# Interface edits in a minibinder against a BadM/Rrf2 family regulator

The target is a bacterial transcriptional regulator of the BadM/Rrf2 family.

Target sequence: MNGIFQVSEAISLALHGMGILALAGKRMRIREMAKAVEASEAHMAKVFQRLVRAGLVGSVRGPAGGFELLKKPSEISLYVVYRAIEGDLRPKSCVLGLSRCPFRECMFGDFPNRVYEEFTDHLKSRSLGELVGFEDETSGRGWIDGSQGNAQDNNHRQG

Starting binder sequence: SLAILDEVSDADRQALYDMLEALDDDDEARVEEIVRAGDPRVLDRYLEAEIILARAEGDDAAEVLRDLREHHRIVRRLIREQ

Predicted complex (target, then binder):
């Protein structure tokens, strides 16, 4: 459906793939992420290539290879992931996607714009770090890209 | 069949990913180089499996399906030229 905003399969794969990568806290292979969201490896690979070009993930070749986050999950908003796939597109104000409306007034009024703004505001207000729960226990799955430190999110590492 | 997805090597998987990237850059010569360096018959079956999966995703995977079919055409042509 061509609407006001879209959560395309590419955006869905990007958001869920990045979320899975953040939750894992380690390098993951495309095959593992694609299986988790029931998508083809080829489709997930194309999506992750865009994320690499956007500087959000790094690619490592070889037997221990895969993809890994280049920033702490808390530093990656859902909006940055969305933009990596869609670019800086202006919001669409027409539910039908028309470039020229045949009516004097849109039958939806300003509703399409308000929906888009609410959607993008939500994405801006959330980060991948919110998916990585704080462990109240000692068994935490620490974030494996520890070179920068999760500035002080010691709870994940010690819990 | 889809069983090939569990049988392909890490090198074959990487070849597919590199082919997808090369086609995004309109670099067919690079695609052919990758296919010749690998095993074209394994890549053929791997692409068949990925096409089946992409078709099951429906219209949301239309772009990747188009790319996979183009790679499949290239691979099959190179097999015939052997």
């Amino acid at each position: 459906m061509n609407g006001i905003f879209q959560v395309s399969e590419a955006i869905s794969l990007a958001l869920h793939g990045m979320g899975i990568l953040a939750l894992a806290g380690k390098r993951m292979r495309i095959r593992e992420m694609a299986k988790a969201v029931e998508a083809s490896e080829a489709h997930m690979a194309k999506v992750f290539q865009r994320l690499v070009r956007a500087g959000l993930v790094g690619s490592v070749r070889g037997p221990a290879g895969g993809f890994e986050l280049l920033k702490k999950p808390s530093e990656i908003s859902l909006y940055v992931v969305y933009r990596a796939i869609e670019g800086d597109l202006r919001p669409k104000s027409c539910v039908l996607g028309l470039s020229r409306c045949p009516f004097r007034e849109c039958m939806f009024g300003d509703f399409p714009n308000r929906v888009y703004e609410e959607f993008t505001d939500h994405l801006k207000s959330r980060s991948l770090g919110e998916l990585v729960g704080f462990e109240d226990e000692t068994s935490g799955r620490g974030w494996i890209d520890g070179s920068q430190g999760n500035a002080q999110d010691n709870n994940h590492r010690q819990g | 069949s889809l069983a090939i997805l569990d049988e392909v090597s890490d090198a074959d998987r990487q070849a597919l990913y590199d082919m997808l990237e090369a086609l995004d850059d309109d670099d067919e010569a690079r695609v052919e180089e990758i296919v010749r360096a690998g095993d074209p018959r394994v890549l053929d079956r791997y692409l068949e499996a990925e096409i089946i999966l992409a078709r099951a995703e429906g219209d949301d995977a239309a772009e990747v399906l188009r790319d996979l079919r183009e790679h499949h055409r290239i691979v099959r042509r190179l097999i015939r030229e052997q």

All structures and binding effects described here come from computation, not measurement.

## p.Arg13Phe/p.Glu50Gln/p.Leu53Ala

The p.Arg13Phe/p.Glu50Gln/p.Leu53Ala mutant is predicted to bind more tightly than the starting design and becomes the baseline. In helix 1, binder Arg13 forms a salt bridge with target Glu41 but lies against the like-charged target Arg31. Phe13 instead packs against target Ile30, Ala45 and Phe67. In helix 3, binder Gln50 keeps the hydrogen bonds to the backbone of target Glu41 and Ala42 while shedding a negative charge beside Glu41, and binder Ala53 still meets target Ser40. Hydrophobic packing and reduced repulsion may both help, although their contributions cannot be separated.

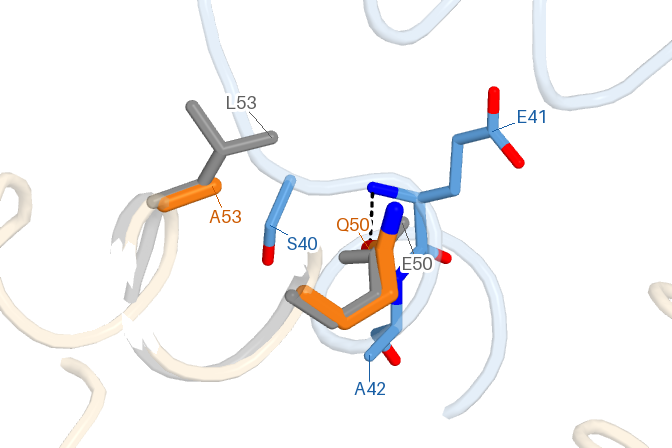
Edits p.Glu50Gln/p.Leu53Ala beside target Ser40, Glu41 and Ala42, with old side chains gray, new ones orange and target residues blue. Dashes in these pictures mark polar contacts in a single prediction; the text counts only contacts that most of the models share.

## p.Gln14Asp

Modeling suggests that, upon p.Gln14Asp, the binder gains affinity, and the edit is carried forward. Binder Gln14 simply rests against target Arg61. Asp14 retains that contact and adds backbone-mediated hydrogen bonds with target Arg61 and Gly62. A short, acidic side chain plausibly suits this loop, which offers a positive charge and accessible backbone.

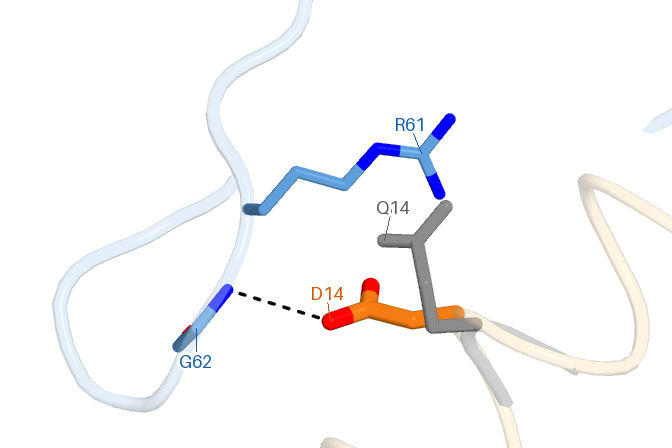
Edit p.Gln14Asp with target Arg61 and Gly62.

## p.Asp44Glu

Within the binder, p.Asp44Glu greatly decreases predicted affinity and is discarded. Neither side chain at this helix 3 position contacts the target steadily. Binder Glu57 loses its packing against target His43, but that hardly explains so large an effect.

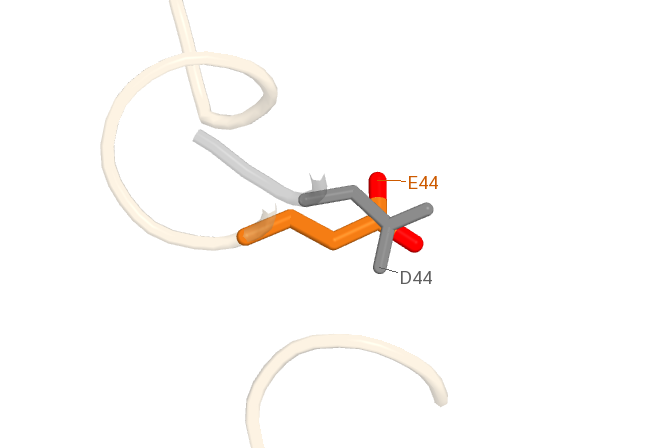
Edit p.Asp44Glu, with the old binder superposed on the new pose and no target residue near enough to draw.

## p.Ala11Glu/p.Glu21Ala/p.Val64Thr

Applied to the baseline, p.Ala11Glu/p.Glu21Ala/p.Val64Thr is predicted to disfavor binding strongly and is not kept. Binder Val64, in helix 4, lies against target Ala42, His43 and Lys46, whereas the more polar Thr64 reaches only Ala42. Binder Ala21 settles against target Arg53, and position 11 stays off the interface. The pose shifts, separating binder Phe13 from target Ile30 and Ala45. Lost nonpolar packing may underlie the decline.

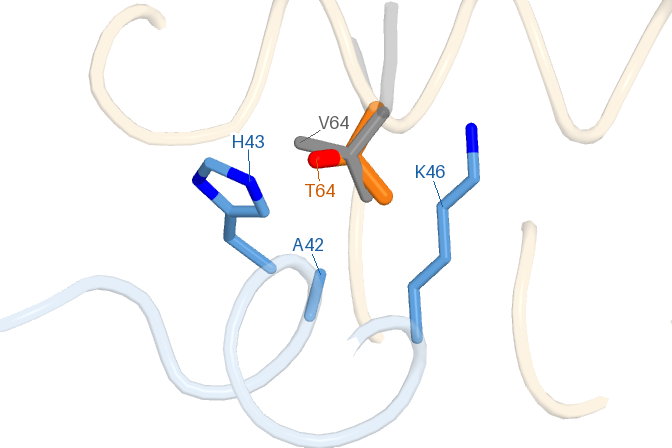
Edit p.Val64Thr with target Ala42, His43 and Lys46.

## p.Phe13His/p.Asp18Asn/p.Gln50Arg

Against the baseline, p.Phe13His/p.Asp18Asn/p.Gln50Arg gives far weaker computed binding and is dropped. In a shifted pose, binder His13 leaves the hydrophobic patch to hydrogen bond with target Ser59, and binder Asn18 lacks the aspartate's salt bridge to target Arg61. Binder Arg50 still bonds to the target backbone at Ala42, but no longer at Glu41. Any of these losses could contribute.

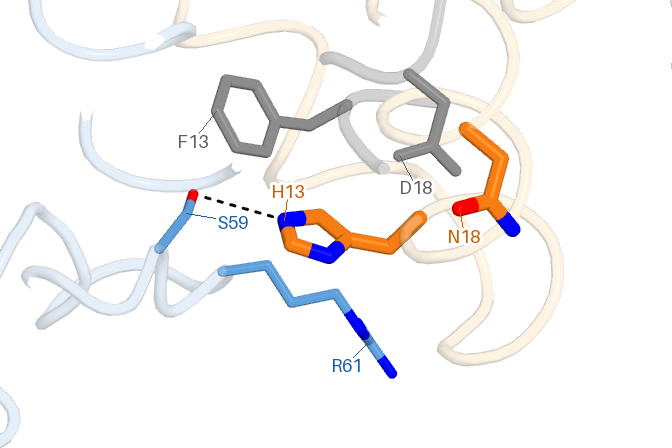
Edits p.Phe13His/p.Asp18Asn with target Ser59 and Arg61, the old binder superposed on the new pose.

## p.Tyr17Arg/p.Glu57Thr/p.Asp60Tyr

The p.Tyr17Arg/p.Glu57Thr/p.Asp60Tyr mutant is expected to bind much less tightly, so the baseline stands. It cannot be placed reliably, leaving only the former contacts to interpret. Binder Tyr17 lies against target Ala45, Gln49 and Phe67, binder Glu57 hydrogen bonds with target Ser40 and His43, and binder Asp60 touches target Glu9. The edits probably disrupt aromatic and polar anchors together.

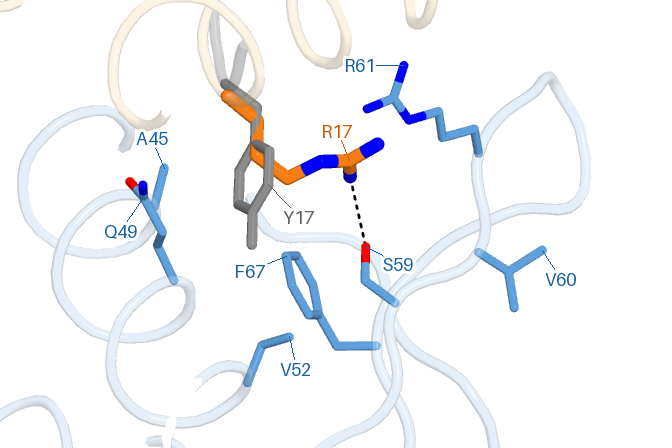
Edit p.Tyr17Arg near target Ala45, Gln49, Arg61 and Phe67.

## p.Ser9Gln/p.Gln50Ser/p.Ala54Asn

Modeling suggests that, upon p.Ser9Gln/p.Gln50Ser/p.Ala54Asn, the binder loses much of its affinity, and the edits are set aside. Binder Gln9 loses the serine's hydrogen bond to target Arg31, while binder Ser50 appears too short to reach the backbone of target Glu41 and Ala42. Binder Phe13 also parts from target Phe67. New contacts, including a hydrogen bond from binder Asn54 to target Ser40, evidently do not compensate.

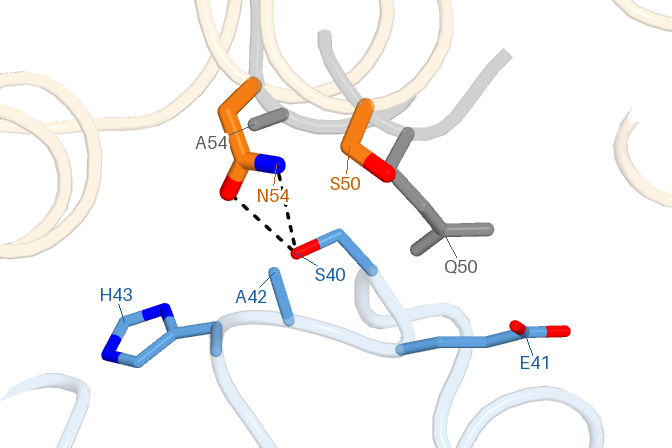
Edits p.Gln50Ser/p.Ala54Asn with target Ser40, Glu41, Ala42 and His43.

## p.Asp10Tyr

Within the binder, p.Asp10Tyr leaves predicted affinity about the same, and the baseline is unchanged. Binder Asp10 forms a salt bridge with target Arg29, whereas Tyr10 lies against target Gly62 and Pro63. Ring packing on this loop seems roughly to repay the lost charge pair.

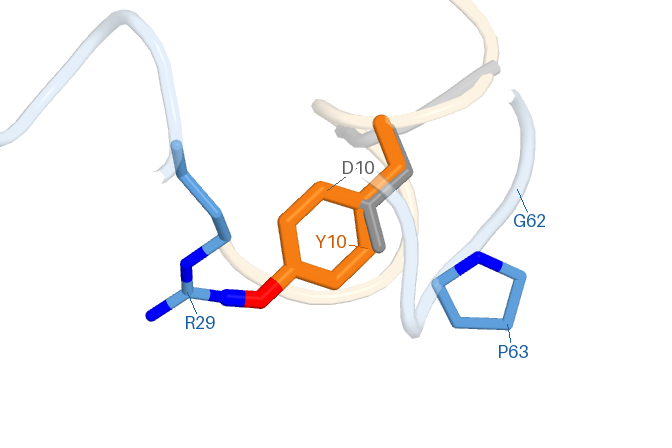
Edit p.Asp10Tyr with target Arg29, Gly62 and Pro63.

## p.Asp12Glu

Applied to the baseline, p.Asp12Glu strongly disfavors modeled binding and is rejected. Neither residue has a stable target contact, yet the pose moves. Binder Asp10 switches from target Arg29 to Arg61, and binder Phe13 leaves target Ile30 and Ala45. The contacts do not reveal why a slightly longer side chain has this effect.

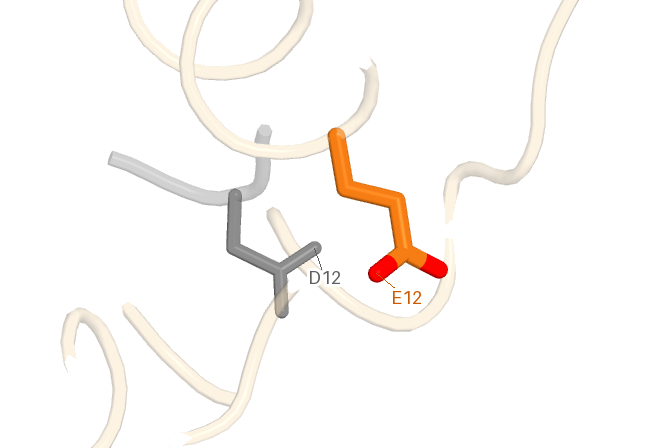
Edit p.Asp12Glu, with the old binder superposed on the new pose and no target residue within drawing range.

## p.Leu20Val/p.Glu57Phe/p.Leu68Lys

Relative to the baseline, p.Leu20Val/p.Glu57Phe/p.Leu68Lys is far weaker in predicted binding and is not retained. No dependable pose emerges. Binder Phe57 cannot reproduce the glutamate's hydrogen bonds, Lys68 puts a charge where leucine meets target Ala42, and Val20 shortens a side chain that touches target Lys46. Each is a plausible liability.

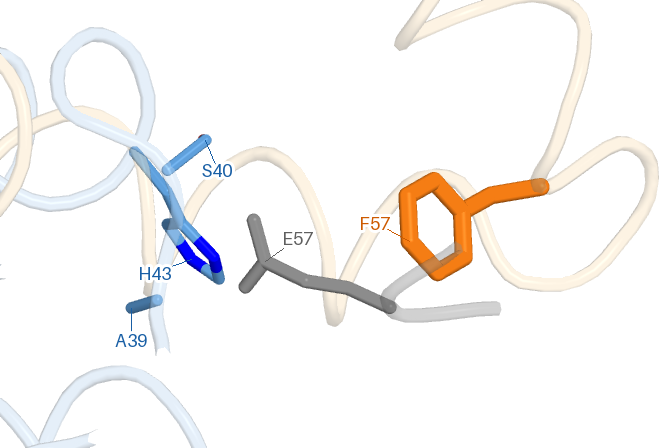
Edit p.Glu57Phe with target Ala39, Ser40 and His43, the mutant superposed on the earlier pose.

## p.Glu57Ala

The p.Glu57Ala mutant is predicted to bind less tightly, so Glu57 stays. Binder Ala57 only grazes target Glu9, giving up packing along target Ala39, Ser40 and His43 and the hydrogen bonds to Ser40 and His43. This isolated edit suggests that those interactions outweigh any repulsion between the glutamate and target Glu9.

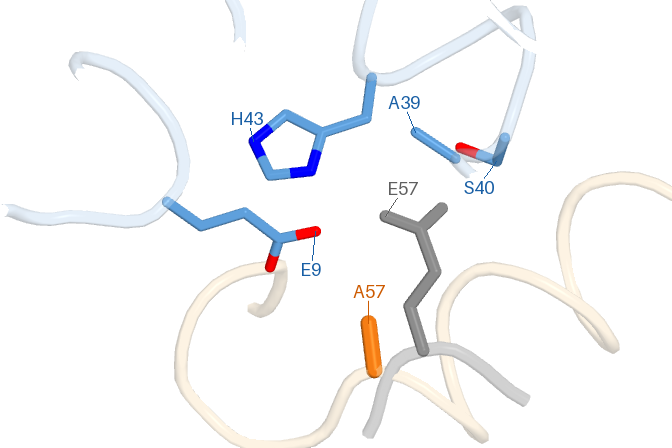
Edit p.Glu57Ala with target Glu9, Ala39, Ser40 and His43.

## p.Asp6Glu/p.Tyr17Arg/p.Asp67His

Modeling suggests that, upon p.Asp6Glu/p.Tyr17Arg/p.Asp67His, affinity falls sharply, and the baseline holds. The mutant's placement is uncertain. Binder Asp6 has no lasting contact to lose, but the other edits remove the Tyr17 ring and the acid through which binder Asp67 pairs with target Lys46, making them the likelier causes.

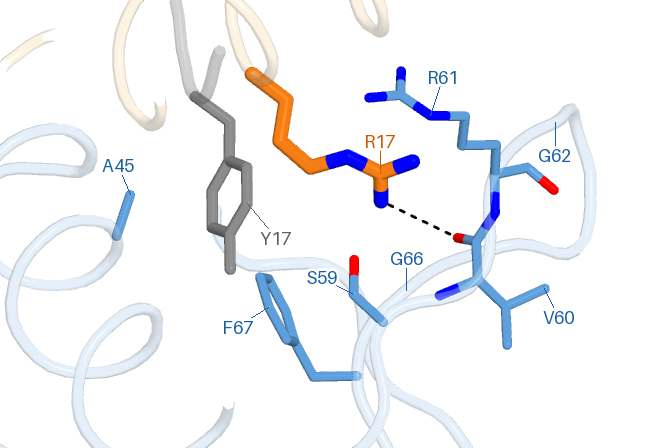
Edit p.Tyr17Arg near target Ala45, Ser59, Arg61 and Phe67.

## p.Glu21Ser

Within the binder, p.Glu21Ser decreases computed affinity and is not adopted. Binder Glu21 brushes target Gln49 and Arg53, while Ser21 brushes only Gln49. Lost attraction to Arg53 is a possible reason, although such marginal contacts are thin evidence.

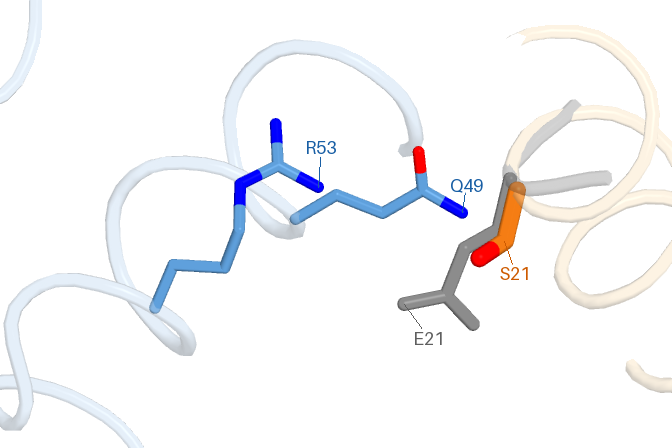
Edit p.Glu21Ser with target Gln49 and Arg53.

## p.Tyr17Glu/p.Ala53Ile/p.Ala61Gly

Applied to the baseline, p.Tyr17Glu/p.Ala53Ile/p.Ala61Gly is expected to disfavor binding heavily and is discarded. The complex cannot be modeled with confidence. Glutamate, like arginine, is probably a poor substitute for binder Tyr17 against target Ala45 and Phe67. However, Ile53 also adds branching beside target Ser40, and Gly61 may loosen a binder loop.

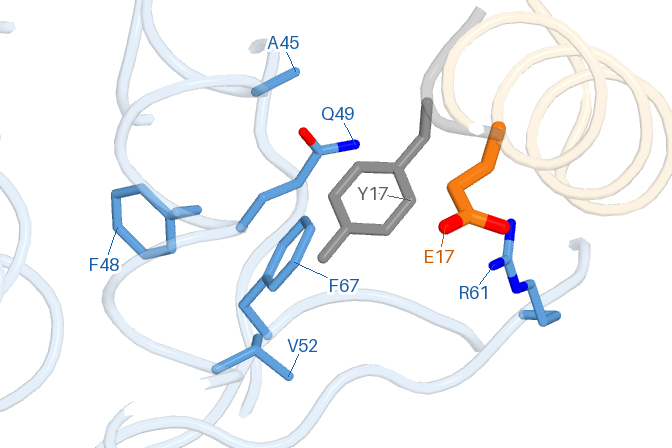
Edit p.Tyr17Glu near target Ala45, Gln49 and Phe67, the mutant superposed on the earlier pose.

## p.Asp10Tyr/p.Glu57Met/p.Asp60Leu

Compared with the baseline, p.Asp10Tyr/p.Glu57Met/p.Asp60Leu shows far weaker predicted binding and is dropped. Binder Met57 keeps packing against target Ala39 and Ser40 but makes no hydrogen bonds there, and binder Leu60 scarcely reaches target Glu9. Since p.Asp10Tyr alone is roughly neutral, the cost probably lies with the other edits.

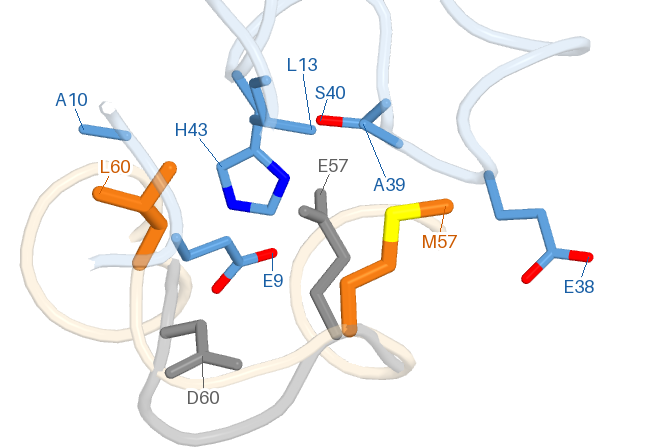
Edits p.Glu57Met/p.Asp60Leu near target Glu9, Ala39, Ser40 and His43.

## p.Leu2Pro/p.Asp10Tyr/p.Val31Ile

The p.Leu2Pro/p.Asp10Tyr/p.Val31Ile mutant is predicted to bind more tightly and becomes the baseline. Binder Tyr10 replaces the salt bridge with packing against target Arg29, Gly62 and Pro63. Binder positions 2 and 31 have no steady target contact before or after. Because the tyrosine alone changes little, Pro2 or Ile31 may help indirectly, though the contacts do not show how.

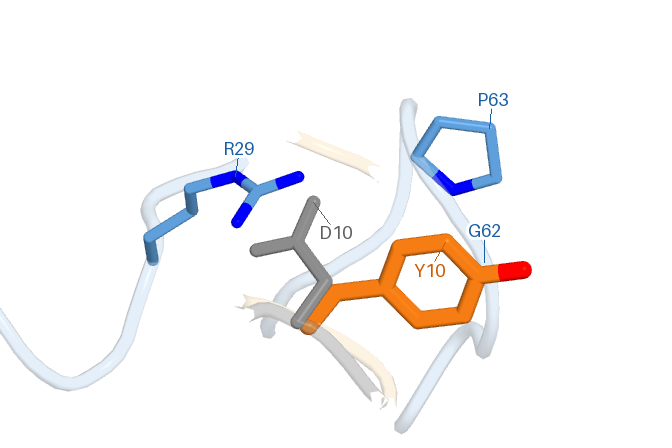
Edit p.Asp10Tyr beside target Arg29, Gly62 and Pro63.

## p.Arg55Glu/p.Gly58Asp/p.Ala61Gly

Modeling suggests that, upon p.Arg55Glu/p.Gly58Asp/p.Ala61Gly, the binder suffers a large loss of affinity, and the edits are not kept. None of these positions engages the target firmly. Elsewhere, binder Ser9 and Ala53 lose their contacts with target Arg31 and Ser40, respectively, although binder Glu21 gains a salt bridge to target Arg53. Altering the loop after binder Glu57 may disturb the local structure, but this is conjecture.

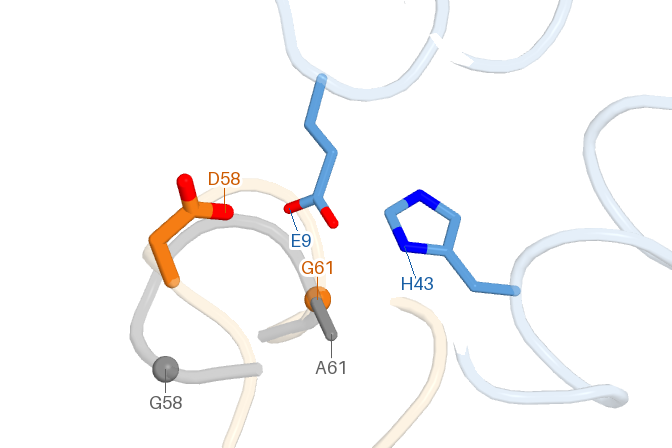
Edits p.Gly58Asp/p.Ala61Gly with target Glu9 and His43.

## The resulting design and the target's preferences

The best design carries p.Leu2Pro/p.Asp10Tyr/p.Arg13Phe/p.Gln14Asp/p.Val31Ile/p.Glu50Gln/p.Leu53Ala and is predicted to bind far better than the starting design.

Final binder sequence: SPAILDEVSYADFDALYDMLEALDDDDEARIEEIVRAGDPRVLDRYLEAQIIAARAEGDDAAEVLRDLREHHRIVRRLIREQ

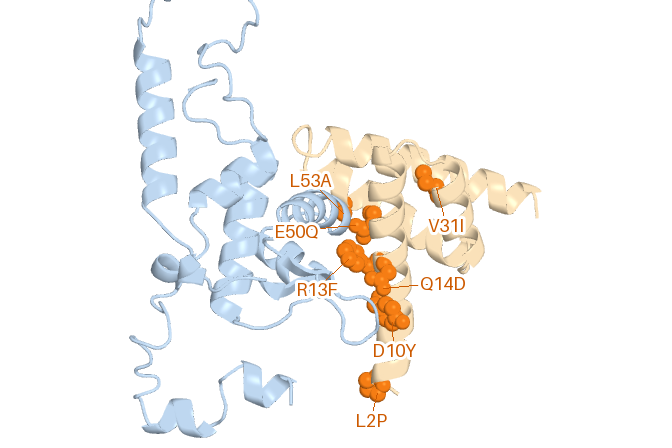
The final complex, with the target pale blue, the binder pale orange and side chains that differ from the start as orange spheres.

In binder helix 1, the predictions favor aromatic residues at 13 and 17, covering target Ile30, Ala45, Gln49 and Phe67, and aspartates at 14 and 18 beside target Arg61. Position 10 accepts aspartate or tyrosine, and 21 prefers glutamate to serine. In helix 3, they favor side chains that can hydrogen bond along target Ser40 to His43: glutamine at 50 and glutamate at 57. In helix 4, the favored design keeps nonpolar Val64 and Leu68 against target Ala42, while Asp67 joins binder Asp24 in pairing with target Lys46. Of these preferences, only those at 10, 14, 21 and 57 are tested by isolated edits.

The predictions disfavor designs that put charged or more polar residues in place of Phe13 or Tyr17, strip the hydrogen bonds from 50 or 57, or rework the loop after helix 3. Even exchanging aspartate for glutamate at binder positions 12 and 44 carries a large predicted cost, so a residue without target contacts cannot be assumed free to vary.